# Fitting a minibinder to Streptomyces recombination endonuclease VII

This site on recombination endonuclease VII from Streptomyces mixes hydrophobic side chains, charged groups and exposed backbone across helices, strands and loops. A binder has to cover the nonpolar patches while giving a partner to each polar group that it shields from water. Here a 94-residue minibinder is varied one mutant at a time, each made from and compared with the best so far, called the working design. All structures are predictions, and binding outcomes are inferred from them rather than measured.

Target sequence: MSALEMLAMPKTHTLTKRQMEGTVCVWCKENLDDTCLRLGPRIRVADGGIQRWLPRACRPCTGKEAARVYRIHIRACARCSHRDYCPDSRALHKLALEYR

Starting design: LNVSEEQFRRLRAIVYRYMNAPFSEEPPLRDAVIRHLVRAVRRELGLPDTPELFEFLFRAFRREIRRREPLGAETAHPGAEEVLRAVLRAIAAQ

Predicted starting complex, target first:
Amino acid sequence: MSALEMLAMPKTHTLTKRQMEGTVCVWCKENLDDTCLRLGPRIRVADGGIQRWLPRACRPCTGKEAARVYRIHIRACARCSHRDYCPDSRALHKLALEYR
Amino acid sequence: LNVSEEQFRRLRAIVYRYMNAPFSEEPPLRDAVIRHLVRAVRRELGLPDTPELFEFLFRAFRREIRRREPLGAETAHPGAEEVLRAVLRAIAAQ
Repeated sequence: MSALEMLAMPKTHTLTKRQMEGTVCVWCKENLDDTCLRLGPRIRVADGGIQRWLPRACRPCTGKEAARVYRIHIRACARCSHRDYCPDSRALHKLALEYR
Repeated sequence: LNVSEEQFRRLRAIVYRYMNAPFSEEPPLRDAVIRHLVRAVRRELGLPDTPELFEFLFRAFRREIRRREPLGAETAHPGAEEVLRAVLRAIAAQ
């Protein structure tokens, strides 16, 4: 599982059709080019069931969200809070630095 | 209960996917997400499809998710692996 799959999504009812379809960045709504990132499949509740959707994002937004999730993770993880950084924290941090 | 490293990676991906769903939805929708999570986890583990096991898993996942739910519930909680490990321990204790 990649660090991209660890990133949080906005509430799906606030998203436009284009954000849900991955034609614009899920966070900033800007048009995407061929450098965009596929964030991996996500779940939403719709029509009384579960539907998959495939968000995409620009690199800057991905780096920003990775940094945010990293900061939350290292405070909540038992290992990371004692500076024994786990593989997930390393993957999130690497992702944040890569797309800063 | 013996979970291989490959199974654990697949289970972790499943839990992250479901915990990255917007748990800020209405409470009945949260329970709907958890029910689908339980079914996916049961299938991956190869466990029988019984009402007793479903109820056990549902209560275990709901408890562990709620224990770690951040205020506002606007993001996936980074404790998804901790939720998975806690539920696996609960299964093993049965």

## The first helix and the loop that follows

R12G removes a side chain in the binder's first helix that lies against the target's Met1 and forms a salt bridge with its Asp88. Computed binding goes down, and the mutant cannot be placed reliably on the target. Losing both contacts is a plausible cause, although glycine may also loosen the helix.

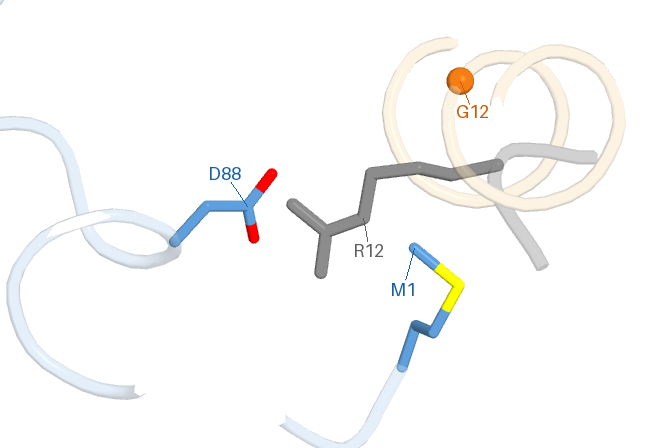
R12G near target Met1 and Asp88, with the old side chain in gray, the new one in orange and target residues in blue. Here and below, any dashes link polar atoms that lie close in one sampled model; only those that persist from model to model count as bonds in the text.

The next mutant combines R17H, E25V and L29H. Binder Arg17, in the first helix, rests on target Pro41 and Ile43, while in the following loop Glu25 hydrogen-bonds to target Thr12 and Leu29 touches target Val45. The combination underperforms in silico. Its binding geometry is too uncertain to interpret, and no single substitution can be blamed.

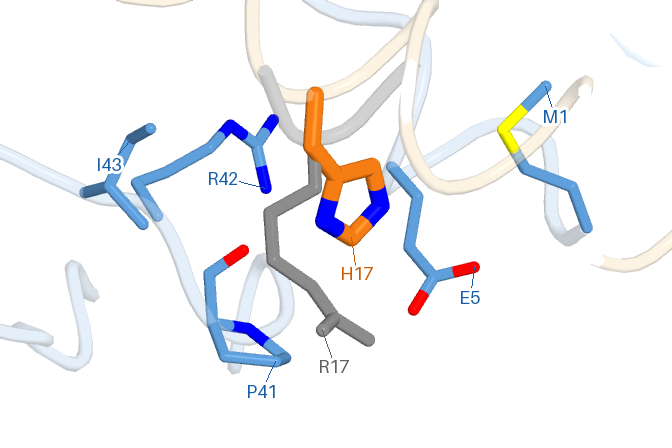
R17H with target Glu5, Pro41, Arg42 and Ile43.

R9E and P22D change a first-helix arginine with no consistent target contact and a loop proline that sits against target Thr12. Predicted affinity increases greatly, and this mutant becomes the working design.

The binder shifts, and its Glu9 hydrogen-bonds to the backbone of target Met1. Binder Asp22 contacts target Lys11 and Arg44, bonds to both the side chain and backbone of Thr12, and pairs its backbone with those of Ile43 and Val45. Proline has no amide hydrogen, so replacing it plausibly permits this strand-like pairing. Binder Arg17 also gains a salt bridge to target Glu5, and binder Tyr16 trades its hydrogen bond with target Asp88 for one with the Met6 backbone. The two substitutions' contributions cannot be separated.

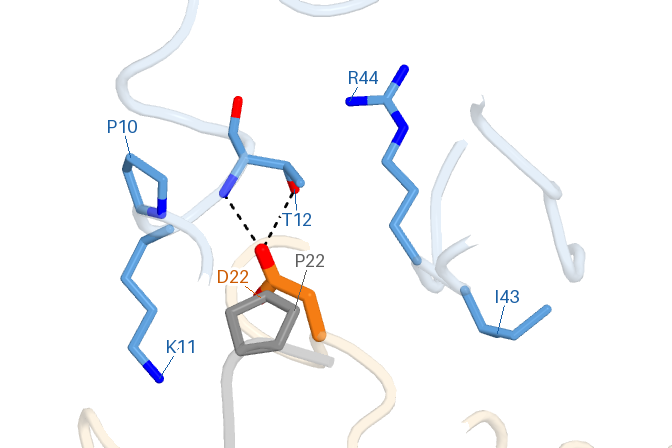
P22D with target Lys11, Thr12, Ile43 and Arg44.

## The target strand around Ile43

R17N shortens the binder arginine that now pairs with target Glu5, covers Pro41 and Ile43, and bonds to the Pro41 backbone. The substitution is computed to be unfavorable. Asparagine keeps only the backbone hydrogen bond, which suggests that this bond is insufficient without the nonpolar contact or the salt bridge.

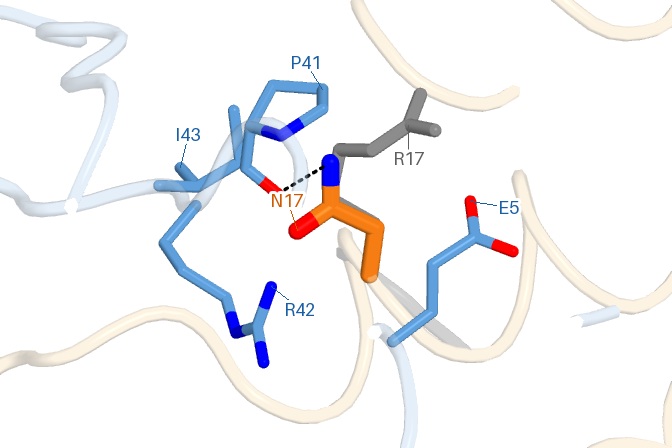
R17N beside target Glu5, Pro41 and Ile43.

In the binder loop, A21I enlarges an alanine lying on target Ile43, and E25F replaces a glutamate now touching target His13. Computed binding goes down sharply. Ile21 reaches target Ile43, Arg44, Val45 and Ile50, and Phe25 stays on His13, so the contacts do not explain the drop. A branched side chain may strain the loop, or the glutamate may be missed.

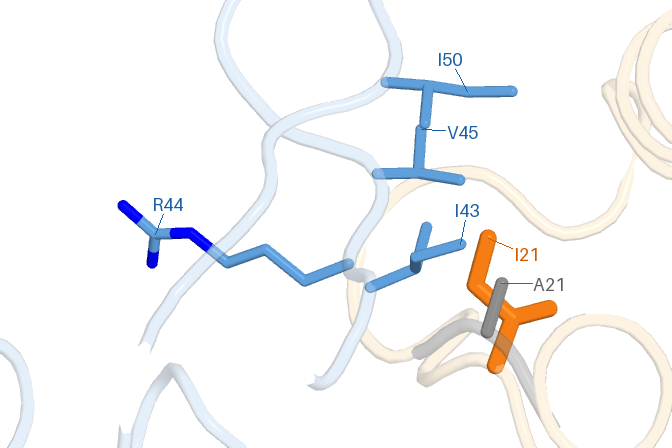
A21I with target Ile43, Arg44, Val45 and Ile50.

R17L comes paired with E26Y. Binder Arg17 engages target Glu5, Pro41 and Ile43, while loop residue Glu26 lies along target Val45 and Ala46 and bonds to the backbone of Asp47 and Gly48. The pair is predicted to be harmless, with no gain to carry forward. Leu17 contacts target Arg42 and Ile43, and Tyr26 keeps most of the glutamate's partners. Since leucine retains Ile43 and asparagine does not, nonpolar contact may matter more here than the salt bridge, though Tyr26 could be compensating.

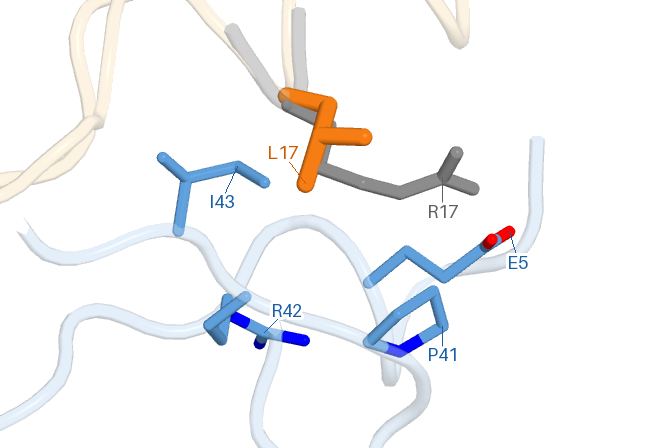
R17L near target Glu5, Pro41, Arg42 and Ile43.

## The target helix around Ile72

Y16A, A73W and T75M trim one binder side chain and enlarge two in a later loop. Tyr16 covers target Met1 and Met6 and bonds to the Met6 backbone, Ala73 grazes target Lys11, and Thr75 touches target Ile72. Predicted affinity is essentially unchanged, and the working design stays. Ala16 keeps only Met1, Trp73 lies against Lys11, and Met75 spreads over target Val69, Ile72 and His73. Gains may offset losses, or none of these contacts may count for much.

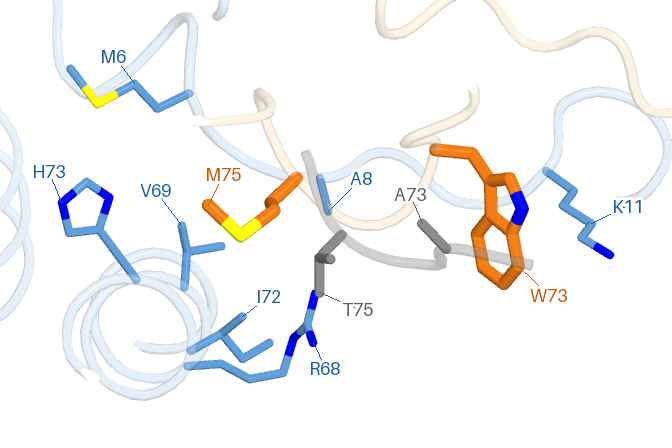
T75M and A73W with target Lys11, Val69, Ile72 and His73.

E26D shortens the binder glutamate running along target Val45 to Gly48, while T75E puts a charge in place of the threonine on target Ile72. Computed binding holds about level, so neither is kept. Asp26 preserves the glutamate's contacts, and Glu75 exchanges Ile72 for a salt bridge with target Arg68. Surface salt bridges often give little net benefit because both charges must shed water, which may apply here.

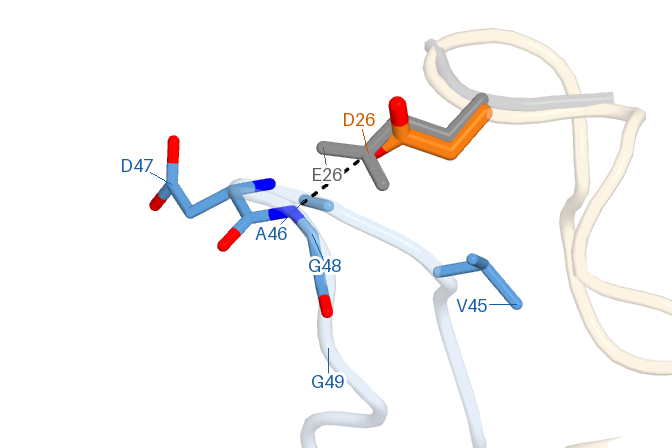
E26D alongside target Val45, Ala46, Asp47 and Gly48.

## The turn after Val45 and the patch around Met1

A13L, S24Y and A32Y enlarge three small binder residues. Ala13 in the first helix touches target Met1, Ser24 in the loop touches target Lys11, and Ala32 in the second helix just reaches target Ile50. Together they are predicted to be harmful. Leu13 adds target Glu5, and Tyr32 meets target Gly49 and Ile50 and bonds to the Gly48 backbone, but Tyr24 has no stable partner. Binder Arg17 loses target Ile43 and binder Val33 loses Ile50, so the added bulk may displace existing contacts.

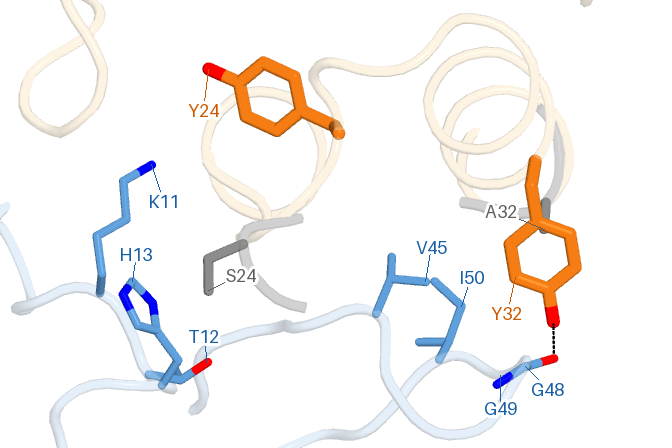
A32Y and S24Y with target Lys11, Gly48, Gly49 and Ile50.

L29R replaces the binder loop leucine on target Val45 with a longer, charged side chain. This mutant outperforms the working design in silico and takes its place. Arg29 still touches Val45, while binder Ser24 gains hydrogen bonds to the backbone of target Thr12 and His13, and binder Glu25 gains one to Thr12. Arginine's aliphatic stem probably stands in for leucine, and the benefit may come from a better-seated loop.

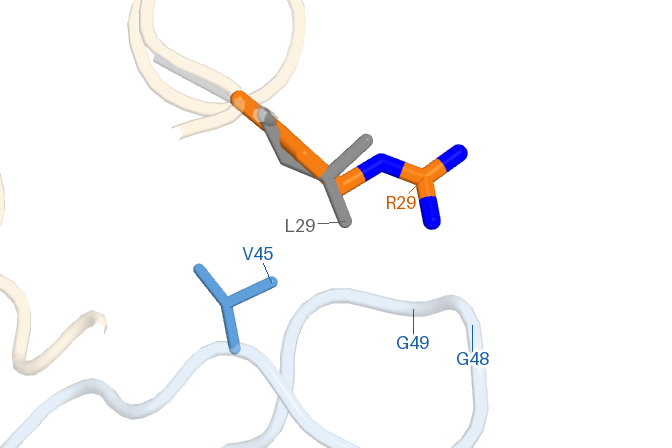
L29R near target Val45, Gly48 and Gly49.

A13I puts a branched side chain where the binder's alanine meets target Met1. Predicted affinity decreases steeply. Ile13 still touches Met1, but the distant binder Glu25 loses target Thr12 and Arg44. The local contacts offer little explanation. Extra bulk may disturb how the helix sits, which would also fit the mutant containing Leu13.

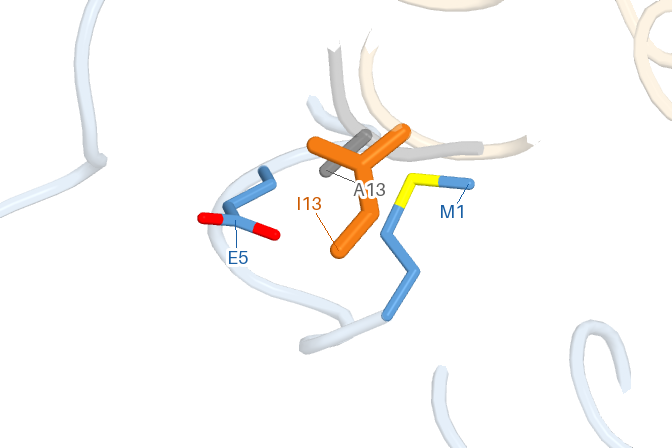
A13I beside target Met1 and Glu5.

R29S swaps the binder arginine on target Val45 for a small polar residue. The change is computed to be unfavorable. Ser29 makes no lasting target contact, and binder Glu25 again loses target Thr12 and Arg44. Serine is probably too short to reach Val45 or to support the loop as arginine does.

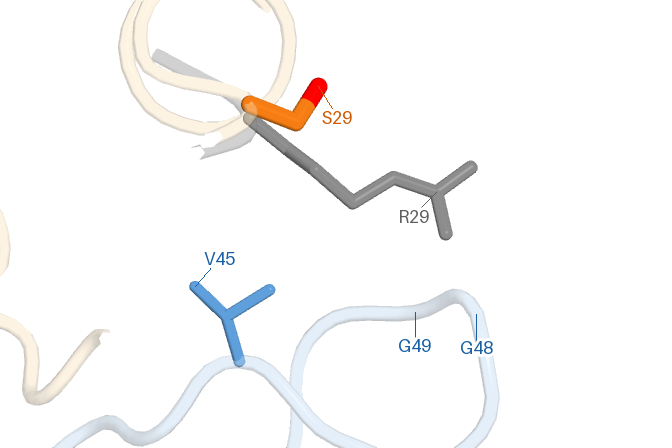
R29S near target Val45, Gly48 and Gly49.

Y16W and A73G alter the binder tyrosine on target Met1 and Met6 and a loop alanine that now has no regular partner. The mutant performs about equally in silico and is not adopted. Trp16 covers both methionines and bonds to the backbone of target Glu5 instead of Met6, while Gly73 remains unengaged. The larger ring appears to be accommodated without adding anything.

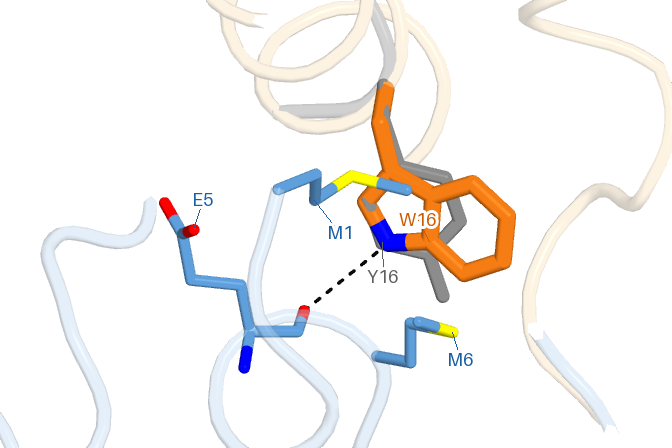
Y16W with target Met1, Glu5 and Met6.

## The binder loop between target Thr12 and Val45

A21T, D22A and E25D all fall in the binder loop. Ala21 touches target Ile43, Asp22 bonds to target Thr12 and the strand backbone, and Glu25 bonds to Thr12 and forms a salt bridge with target Arg44. The set is predicted to be very harmful. The binder moves: its Thr21 bonds to the Ile43 backbone, Ala22 disengages, and Asp25 keeps only the Thr12 hydrogen bond. Binder Glu9 and Arg12 also lose target Met1. Disruption of the loop's polar network may contribute, but no substitution is isolated.

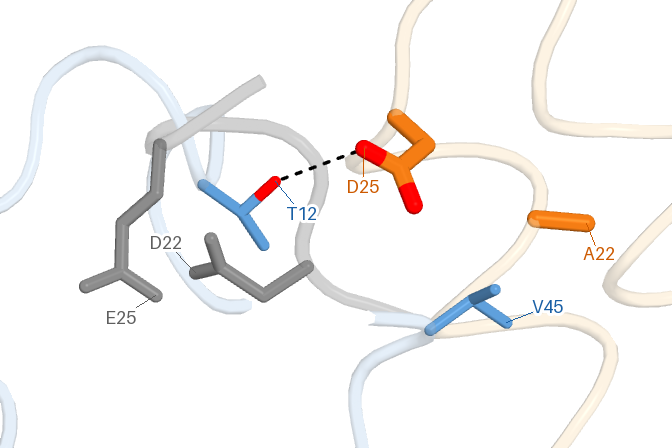
E25D and D22A with target Thr12 and Val45, the old binder laid onto the new pose.

D22Y, E26S and A73G replace that same binder aspartate, the glutamate along target Val45 to Gly48, and the unengaged alanine. Computed binding barely moves, and the working design is retained. None of the new residues holds a target contact, but the binder repositions and forms hydrogen bonds from its Asn20, Phe23 and Ser24 to target Leu7, Lys11 and Thr12, respectively. These may compensate, so Asp22 appears dispensable when the loop finds another arrangement.

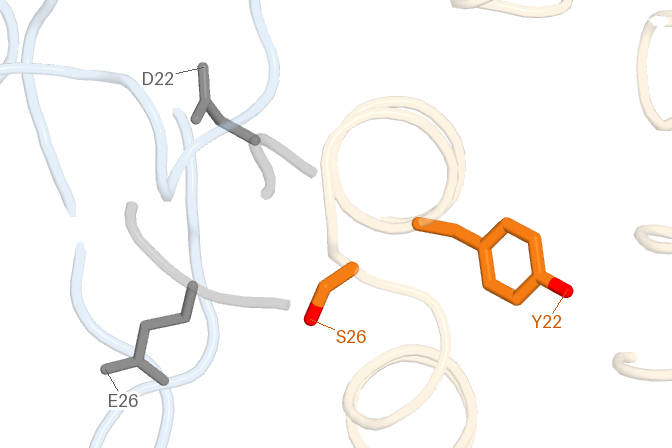
D22Y and E26S, with the old binder laid onto the new pose.

Y16V, S24A and P78V span three parts of the binder. Tyr16 covers target Met1 and Met6, Ser24 touches target Lys11 and hydrogen-bonds to Thr12 and His13, and Pro78 in the fourth helix has no persistent contact. Predicted affinity increases, and all three are carried forward.

Val16 keeps only Met1, and Val78 brushes target His73 and Ala76. Ala24 pairs backbone to backbone with target Val45, while binder Glu25 gives up its bond to Thr12 and gains one to the backbone of target Asp47. Removing the serine hydroxyl may free the loop to extend its pairing with the strand, although either valine could also contribute.

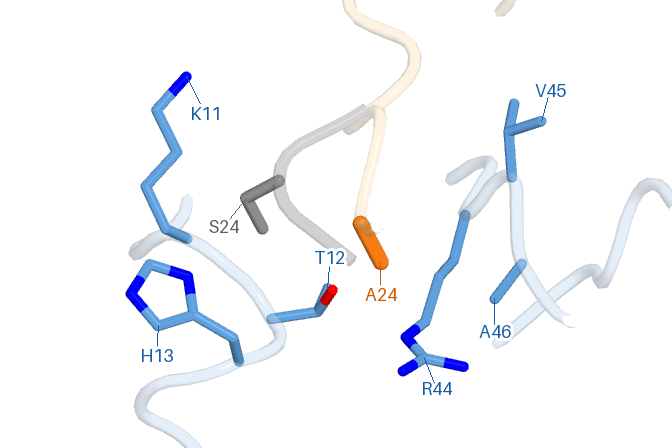
S24A with target Lys11, Thr12, His13 and Val45.

## The interface as a whole

This last mutant is the best overall. It carries R9E, Y16V, P22D, S24A, L29R and P78V, and its computed binding is far better than that of the starting design.

Final design: LNVSEEQFERLRAIVVRYMNADFAEEPPRRDAVIRHLVRAVRRELGLPDTPELFEFLFRAFRREIRRREPLGAETAHVGAEEVLRAVLRAIAAQ

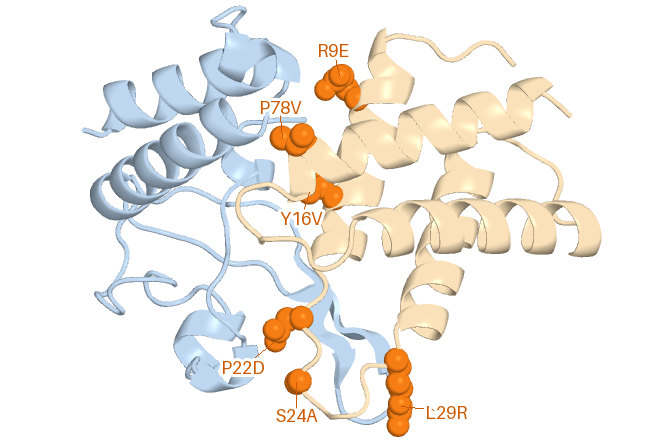
The whole final complex, with the target in pale blue, the binder in pale orange and side chains that differ from the start as orange spheres.

The predictions favor a binder loop that pairs its backbone with the target strand at Ile43 and Val45. Binder Asp22 and Ala24 provide this pairing, with the aspartate also engaging target Lys11 and Thr12, though neither substitution is tested alone. At binder position 29, arginine is preferred to leucine or serine, and in the final model it bonds to the backbone of target Gly48.

In the binder's first helix, the favored arrangement surrounds target Met1 with Glu9, a small Ala13 and an Arg12 that also reaches target Asp88. Position 17 seems to need enough nonpolar length to cover target Ile43. Binder positions 16, 26, 73 and 75 appear tolerant, at least in the combinations tried.

The predictions argue against glycine at binder position 12, bulk at 13, and short polar residues at 17 or 29. Ala21 and Glu25 are best retained, since every mutant that changes either underperforms in silico, although always alongside other substitutions. Overall, the models favor a closely seated backbone over larger side chains that merely touch more of the target.